The target is an antibiotic biosynthesis monooxygenase from a Chloroflexota bacterium, possibly a single domain of that protein. The site is a patch of strands and loops beside a helix, and the binder is a nanobody.

Target sequence: MAAQIVRVWGGFGTNDGVDRYCLEHFSNSVLPHLRSIDGFVEVKVMTRQSLGETEVVVATTWDSIESVKAFAGDDYEKAVVEPIVGQLLSRFDDRVAHFRVAVAASRAAT

Starting nanobody: QVQLQESGGGLVQAGGSLRLSCAASGYTVSTANNGWYRQAPGKEREFVAAINILGGTNYADSVKGRFTISRDNAKNTVYLQMNSLKPEDTAVYYCAAFRGIWRGLDYWGQGTQVTVSS

In silico complex, binder last:
Amino acid sequence: MAAQIVRVWGGFGTNDGVDRYCLEHFSNSVLPHLRSIDGFVEVKVMTRQSLGETEVVVATTWDSIESVKAFAGDDYEKAVVEPIVGQLLSRFDDRVAHFRVAVAASRAAT
Amino acid sequence: QVQLQESGGGLVQAGGSLRLSCAASGYTVSTANNGWYRQAPGKEREFVAAINILGGTNYADSVKGRFTISRDNAKNTVYLQMNSLKPEDTAVYYCAAFRGIWRGLDYWGQGTQVTVSS
Repeated sequence: MAAQIVRVWGGFGTNDGVDRYCLEHFSNSVLPHLRSIDGFVEVKVMTRQSLGETEVVVATTWDSIESVKAFAGDDYEKAVVEPIVGQLLSRFDDRVAHFRVAVAASRAAT
Repeated sequence: QVQLQESGGGLVQAGGSLRLSCAASGYTVSTANNGWYRQAPGKEREFVAAINILGGTNYADSVKGRFTISRDNAKNTVYLQMNSLKPEDTAVYYCAAFRGIWRGLDYWGQGTQVTVSS
């Protein structure tokens, strides 16, 4: 069985820029796109304060690298970034990291 | 090796203007995220302005409408035009380049002092 893949992308912005990224752009455009791809598993969008800016990290989980390619294309390390992001975030990566999941665990179901 | 060198700081009266320059080597400014940050004595470093990889600009609320970030690709240089300067703008200004946000691959200049007298 091929291991799941976690794809990690990040950026920074003002509190307002990151709030709009998460609550408007991500929810309205990115999330529906992700859900349309077979092999998309889950996403966490995480924020923290850093040097007077707000950092955002998007971690998507995929069943396989083939599923990632269905989302990102053959050059899958290139970020999938819509033009609106240039208005919302002060900086962000154009390339992303991919991790093969070696260990995953969750608390037991009740 | 990425190197960033700020210049253009100095003493200016309130209401005056300065233009800061950040000469970059080791990368192309048009393909990267660049920013200006500042640190006043006894305070944490704070965000001032950025120009991202899509060419979008963002500003701290305290400088919107007064400061403009730009870049000159032929000179591989990033600028901060500072107008209507106030005493609270007094700080050391740092140029930064960001190439690997989640990896912490950030590069910083050594800073240039801006002092705004009342």

Numbering runs sequentially along each chain and follows no antibody scheme. The nanobody's binding loops, CDR1 to CDR3, mainly face target Gly86 through Ala97, while its framework residues Tyr37 and Phe47 reach target Glu53. All structures and binding changes here are computed predictions, not laboratory observations. Each step swaps binder residues in the working design, the best one so far.

## Step 1: I53D, L54M, R99K

In CDR2, Ile53 rests against target Phe92 and Asp94, and Leu54 against target Gly86 and Phe92. Arg99 in CDR3 has no lasting contact. Keep these swaps or toss them?

Result: Toss; predicted binding worsens. The variant cannot be placed reliably on the target. An aspartate near target Asp94 may be repelled, though the three effects cannot be separated.

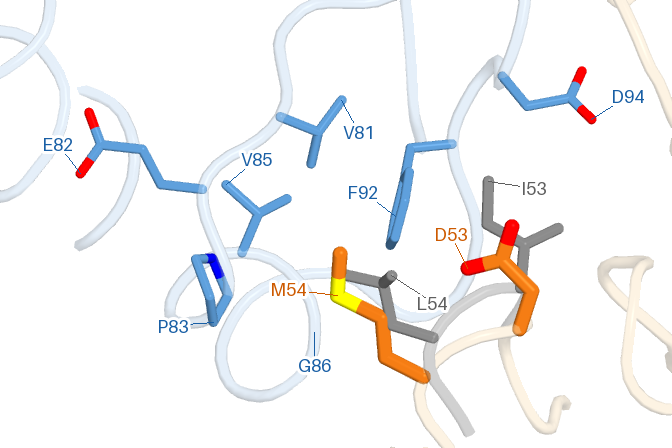
L54M and I53D near target Gly86, Phe92 and Asp94, with old side chains gray, new ones orange and target residues blue. The close-ups each come from a single predicted structure, whose polar contacts are dashed; some don't hold up in repeat predictions, and the text doesn't count them.

## Step 2: N33Y, G56T, I101G

Asn33 in CDR1 touches target Arg91 and hydrogen-bonds to the Phe92 backbone. Gly56 in CDR2 grazes target Gly86, and Ile101 in CDR3 meets target Phe12, Phe92 and Asp93. What would you expect from these swaps?

Result: Expect much weaker binding. No dependable complex emerges, and the swaps are dropped. Tyrosine may crowd a small polar contact, while glycine removes a whole packing side chain.

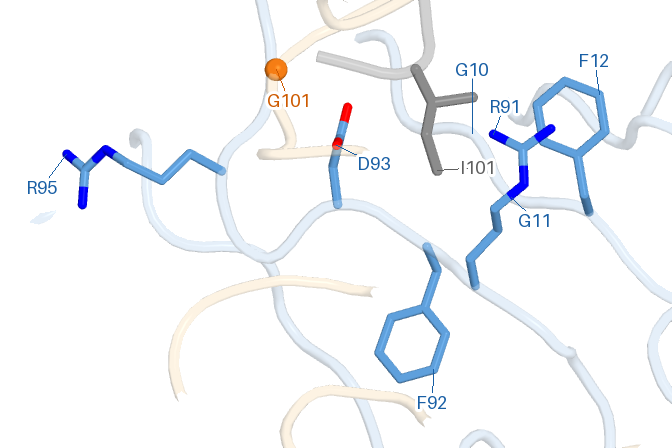
I101G laid onto the earlier pose, near target Phe12, Phe92 and Asp93.

## Step 3: A50S, L54T, R99K

Ala50 in CDR2 sits against target Ser90. Binder Leu54 covers target Gly86 and Phe92, and binder Arg99 has no steady partner. Is this variant a gain or a loss?

Result: A predicted loss, so the starting design stays. Ser50 adds a hydrogen bond to the target's Ser90 backbone, but binder Asn58 loses its own, and Thr54 retains only target Phe92. The variant seems to trade one bond for another while giving up packing.

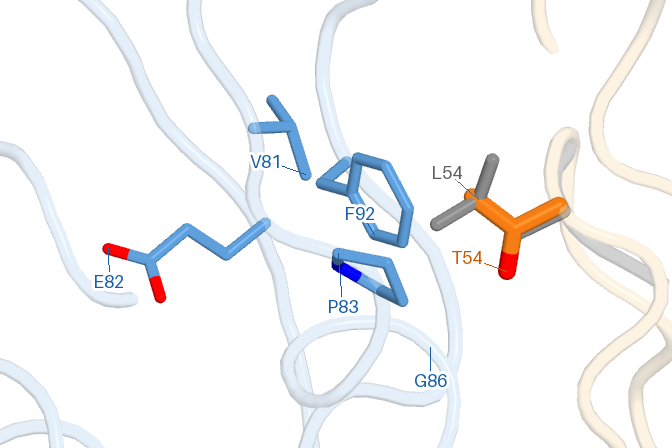
L54T beside target Pro83, Gly86 and Phe92.

## Step 4: I101K

Binder Ile101 lies against target Phe12, Phe92 and Asp93, with its backbone hydrogen-bonded to that aspartate. Keep or toss a lysine here?

Result: Keep; predicted binding improves. In the new working design, Lys101 lies along target Arg95 and Val96. Its flexible chain may suit this more polar stretch, although no salt bridge appears.

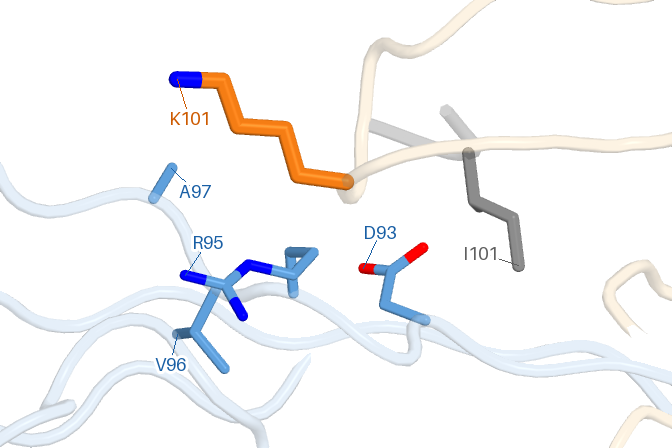
I101K near target Arg95 and Val96, with the old binder laid onto the new pose.

## Step 5: N52W

Asn52 in CDR2 hydrogen-bonds to the target backbone at Gly86 and Leu89 and touches Phe92. What would you expect from tryptophan?

Result: Expect far weaker binding, so Asn52 stays. The variant finds no convincing position. A bulky ring probably cannot fit here or reproduce the small amide's two bonds.

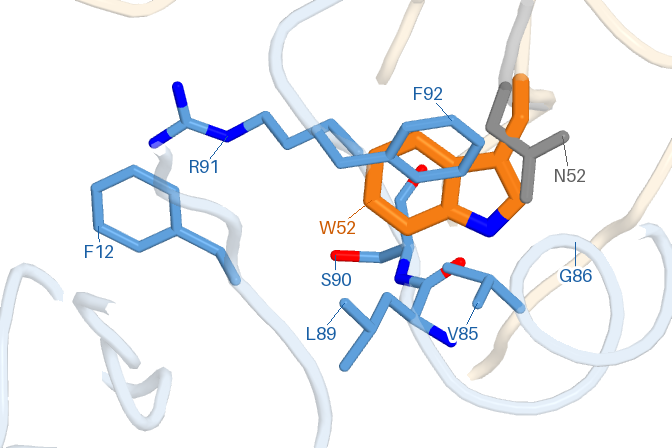
N52W laid onto the earlier pose, near target Gly86, Leu89 and Phe92.

## Step 6: L54F, N58D, K101R

Binder Leu54 now touches target Pro83, Gly86 and Phe92. Asn58 in CDR2 meets target Ser90, and binder Lys101 meets target Arg95 and Val96. Gain or loss, in your view?

Result: A large predicted loss, and the swaps are discarded. With no trustworthy bound structure, crowding by phenylalanine and an unpaired charge on aspartate are only guesses.

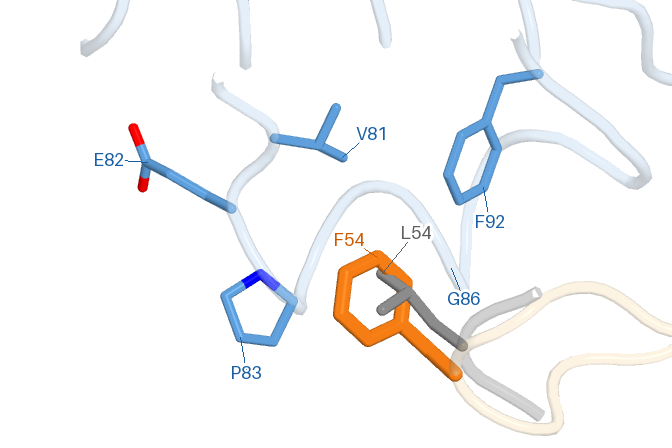
L54F beside target Pro83, Gly86 and Phe92.

## Step 7: N58G, Y59L, G100L

Binder Asn58 rests on target Ser90, and its neighbor Tyr59 brushes target Thr14. Gly100 in CDR3 skims target Asp93 through Arg95. Keep or toss?

Result: Toss; computed binding worsens. Leu100 gains contact with target Arg95, and binder Asn52 adds a backbone bond to target Ser90. However, Gly58 hardly reaches that serine, binder Phe47 leaves it, and Leu59 has no stable contact. Thinner packing around the serine may outweigh the additions.

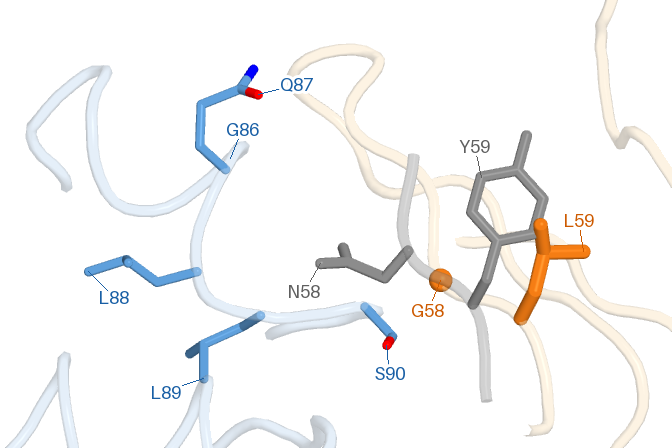
N58G and Y59L with target Gly86 through Ser90.

## Step 8: N58H, R99F, K101T

Binder Asn58 touches only target Ser90, binder Arg99 still lacks a partner, and binder Lys101 meets target Arg95 and Val96. What would you expect here?

Result: Expect stronger binding; this becomes the working design. His58 hydrogen-bonds to the target backbone at Gly86 and Leu89 and lies along Gln87 through Ser90. Thr101 spans target Arg95 through Ala97, while Phe99 only grazes target Asp94. Histidine's polar ring, able to both pack and bond, is a plausible contributor, but no swap is tested alone.

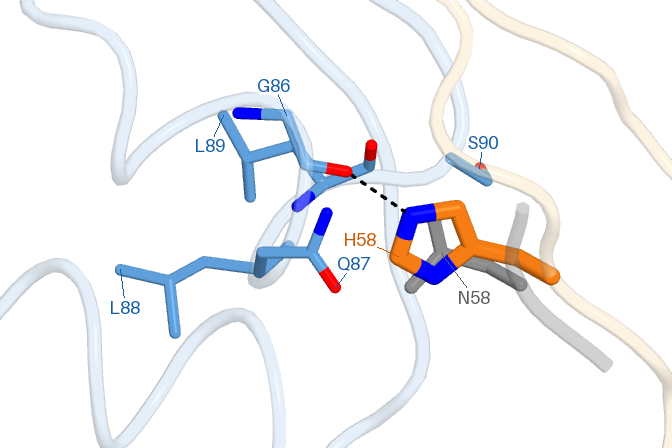
N58H with target Gly86 through Ser90.

## Step 9: F98L

Phe98 in CDR3 leans on target Arg91. Would you call leucine a gain or a loss?

Result: A large computed loss, so Phe98 stays. Leu98 still touches target Arg91, but binder Tyr37 loses its hydrogen bond to it, and CDR3 contacts shift toward target Gly10 through Phe12. A flat aromatic face probably supports arginine's charged group better than a branched chain does.

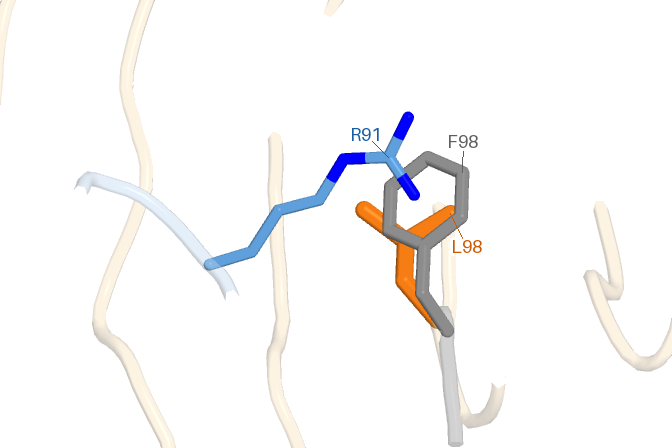
F98L beside target Arg91.

## Step 10: I53Y

Binder Ile53 touches target Phe92 and Asp94. Keep or toss a tyrosine?

Result: Keep; modelled binding improves, and Tyr53 joins the working design. It holds both contacts and adds target Asp93, hydrogen-bonding to its backbone. A ring with a polar tip seems to suit this mixed aromatic and acidic patch.

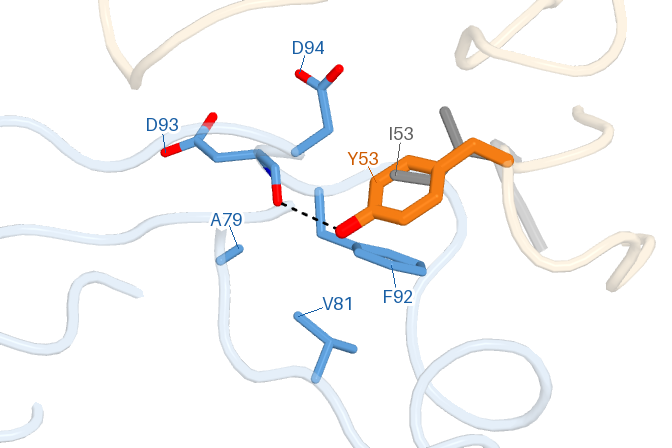
I53Y beside target Phe92, Asp93 and Asp94.

## Step 11: A50I, N52V, Y53P

In CDR2, Ala50 meets target Ser90, while Asn52 bonds to target Gly86 and Leu89, and Tyr53 covers target Phe92 through Asp94. What would you expect from replacing all three?

Result: Expect much weaker binding; none is kept. The complex cannot be modelled with confidence. Valine and proline lack hydrogen-bonding side chains, so the grip on the target backbone probably suffers.

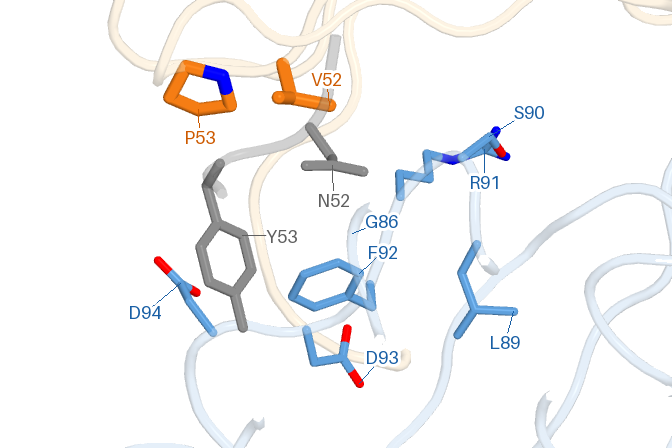
N52V and Y53P near target Gly86, Leu89, Phe92 and Asp93.

## Step 12: L54G, H58N, T101I

Binder Leu54 meets target Pro83, Gly86 and Phe92. The binder's His58 lines target Gly86 through Ser90, and its Thr101 spans target Arg95 through Ala97. Gain or loss?

Result: A large predicted loss, leaving the working design unchanged. Gly54 loses contact, Asn58 keeps only target Ser90, and Ile101 shifts to target Gly10 and Asp93. Reduced contact with the target helix is a likely cause.

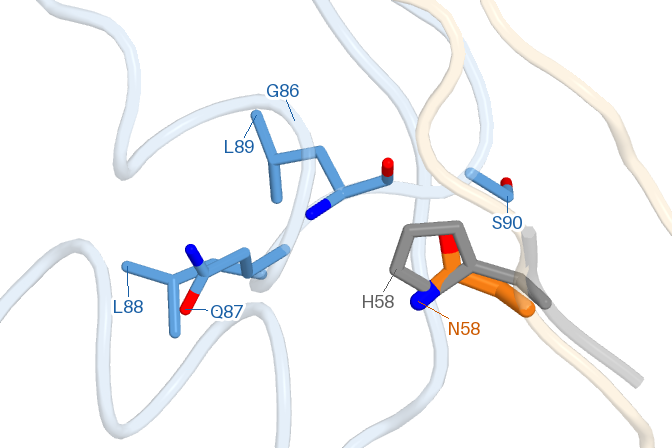
H58N with target Gly86 through Ser90.

## Step 13: A50M, Y53P, L54K

The binder's Ala50 touches target Ser90, its Tyr53 bonds to target Asp93, and its Leu54 covers target Pro83, Gly86 and Phe92. Keep or toss?

Result: Toss; predicted binding worsens. Met50 adds target Arg91 and Lys54 bonds to the target's Val81 backbone, but Pro53 retains only target Phe92. Binder Tyr37 and Phe47 also lose contacts, and together these losses may dominate.

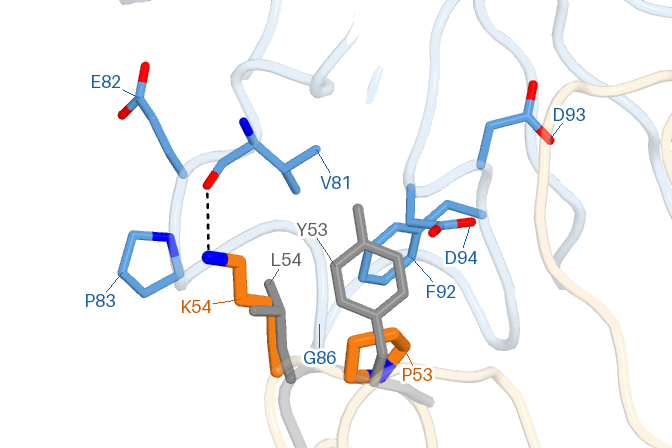
L54K and Y53P near target Val81, Phe92 and Asp93.

## Step 14: G100E

The backbone of binder Gly100 now hydrogen-bonds to target Asp94. What would you expect from glutamate?

Result: Expect roughly unchanged binding; the working design keeps Gly100. Glu100 only brushes target Asp93 and Arg95. The backbone bond goes, as does binder Tyr37's bond to target Arg91, but new contacts from binder Thr101 to target Gly10 and Phe12 may compensate.

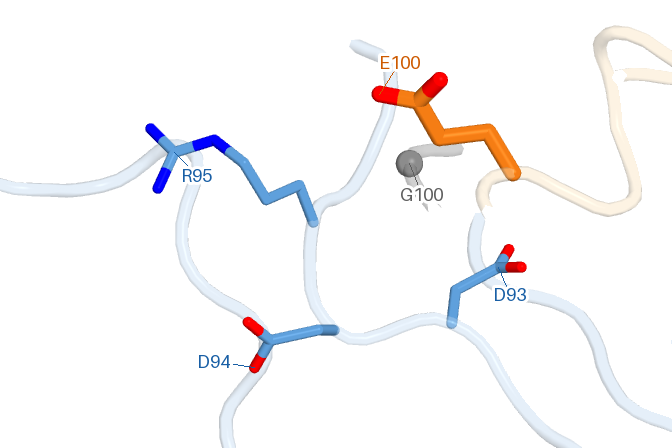
G100E beside target Asp93, Asp94 and Arg95.

## Step 15: A50K

The small binder Ala50 sits against target Ser90. Is lysine a gain or a loss?

Result: A large modelled loss, so alanine stays. Lys50 forms a salt bridge with target Glu53 but presses close to the target's positive Arg91, and binder Tyr37 and Phe47 each lose a contact. Repulsion and crowding probably outweigh the bridge.

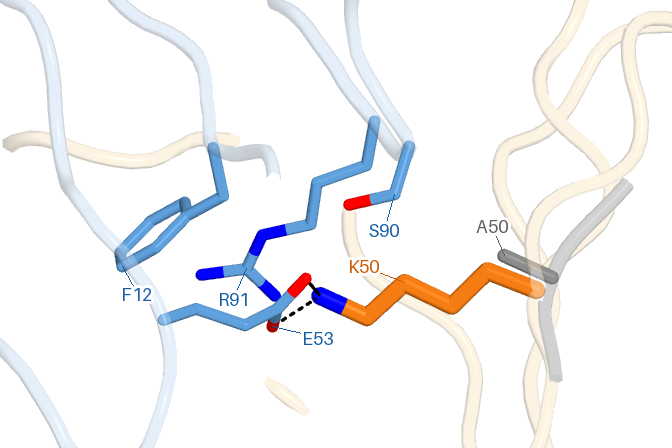
A50K among target Glu53, Ser90 and Arg91.

## Step 16: G56S

Binder Gly56 lightly touches target Gly86. Keep or toss a serine?

Result: Toss; predicted binding worsens. Ser56 rests on target Gly86 and hydrogen-bonds to Gln87, so the contacts do not explain the decline. The loop may need a backbone shape that glycine adopts more easily.

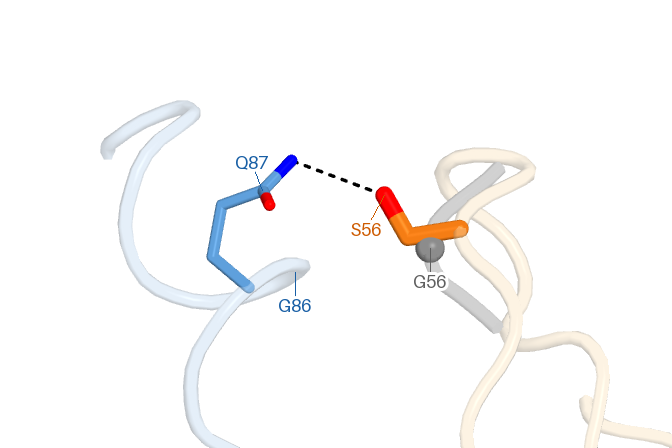
G56S beside target Gly86 and Gln87.

## What this target wants

The best design carries I53Y, N58H, R99F and I101T, and is predicted to bind far better than the start.

Final nanobody: QVQLQESGGGLVQAGGSLRLSCAASGYTVSTANNGWYRQAPGKEREFVAAINYLGGTHYADSVKGRFTISRDNAKNTVYLQMNSLKPEDTAVYYCAAFFGTWRGLDYWGQGTQVTVSS

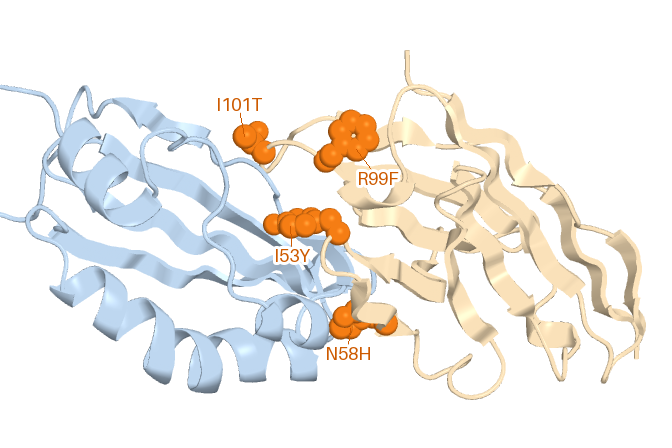
The final complex, with the target pale blue, the binder pale orange and side chains that differ from the start as orange spheres.

The predictions favor side chains that hydrogen-bond to the target's exposed backbone while packing against it. Binder Asn52 and His58 do this at target Gly86 and Leu89, binder Tyr53 at target Asp93, and binder Asn33 at target Phe92. They also favor aromatic Phe98 against target Arg91, Leu54 across target Pro83 and Phe92, and lysine or threonine at binder position 101 along target Arg95 and Val96. The evidence for positions 33, 54 and 58, and for threonine at 101, comes only from combined swaps.

On the binder, the predictions argue against a long positive side chain at 50, a bulky ring at 52, losing the ring at 98, and even a small addition at 56. An extra hydrogen bond or salt bridge appears to help only when the surrounding interface can accommodate it.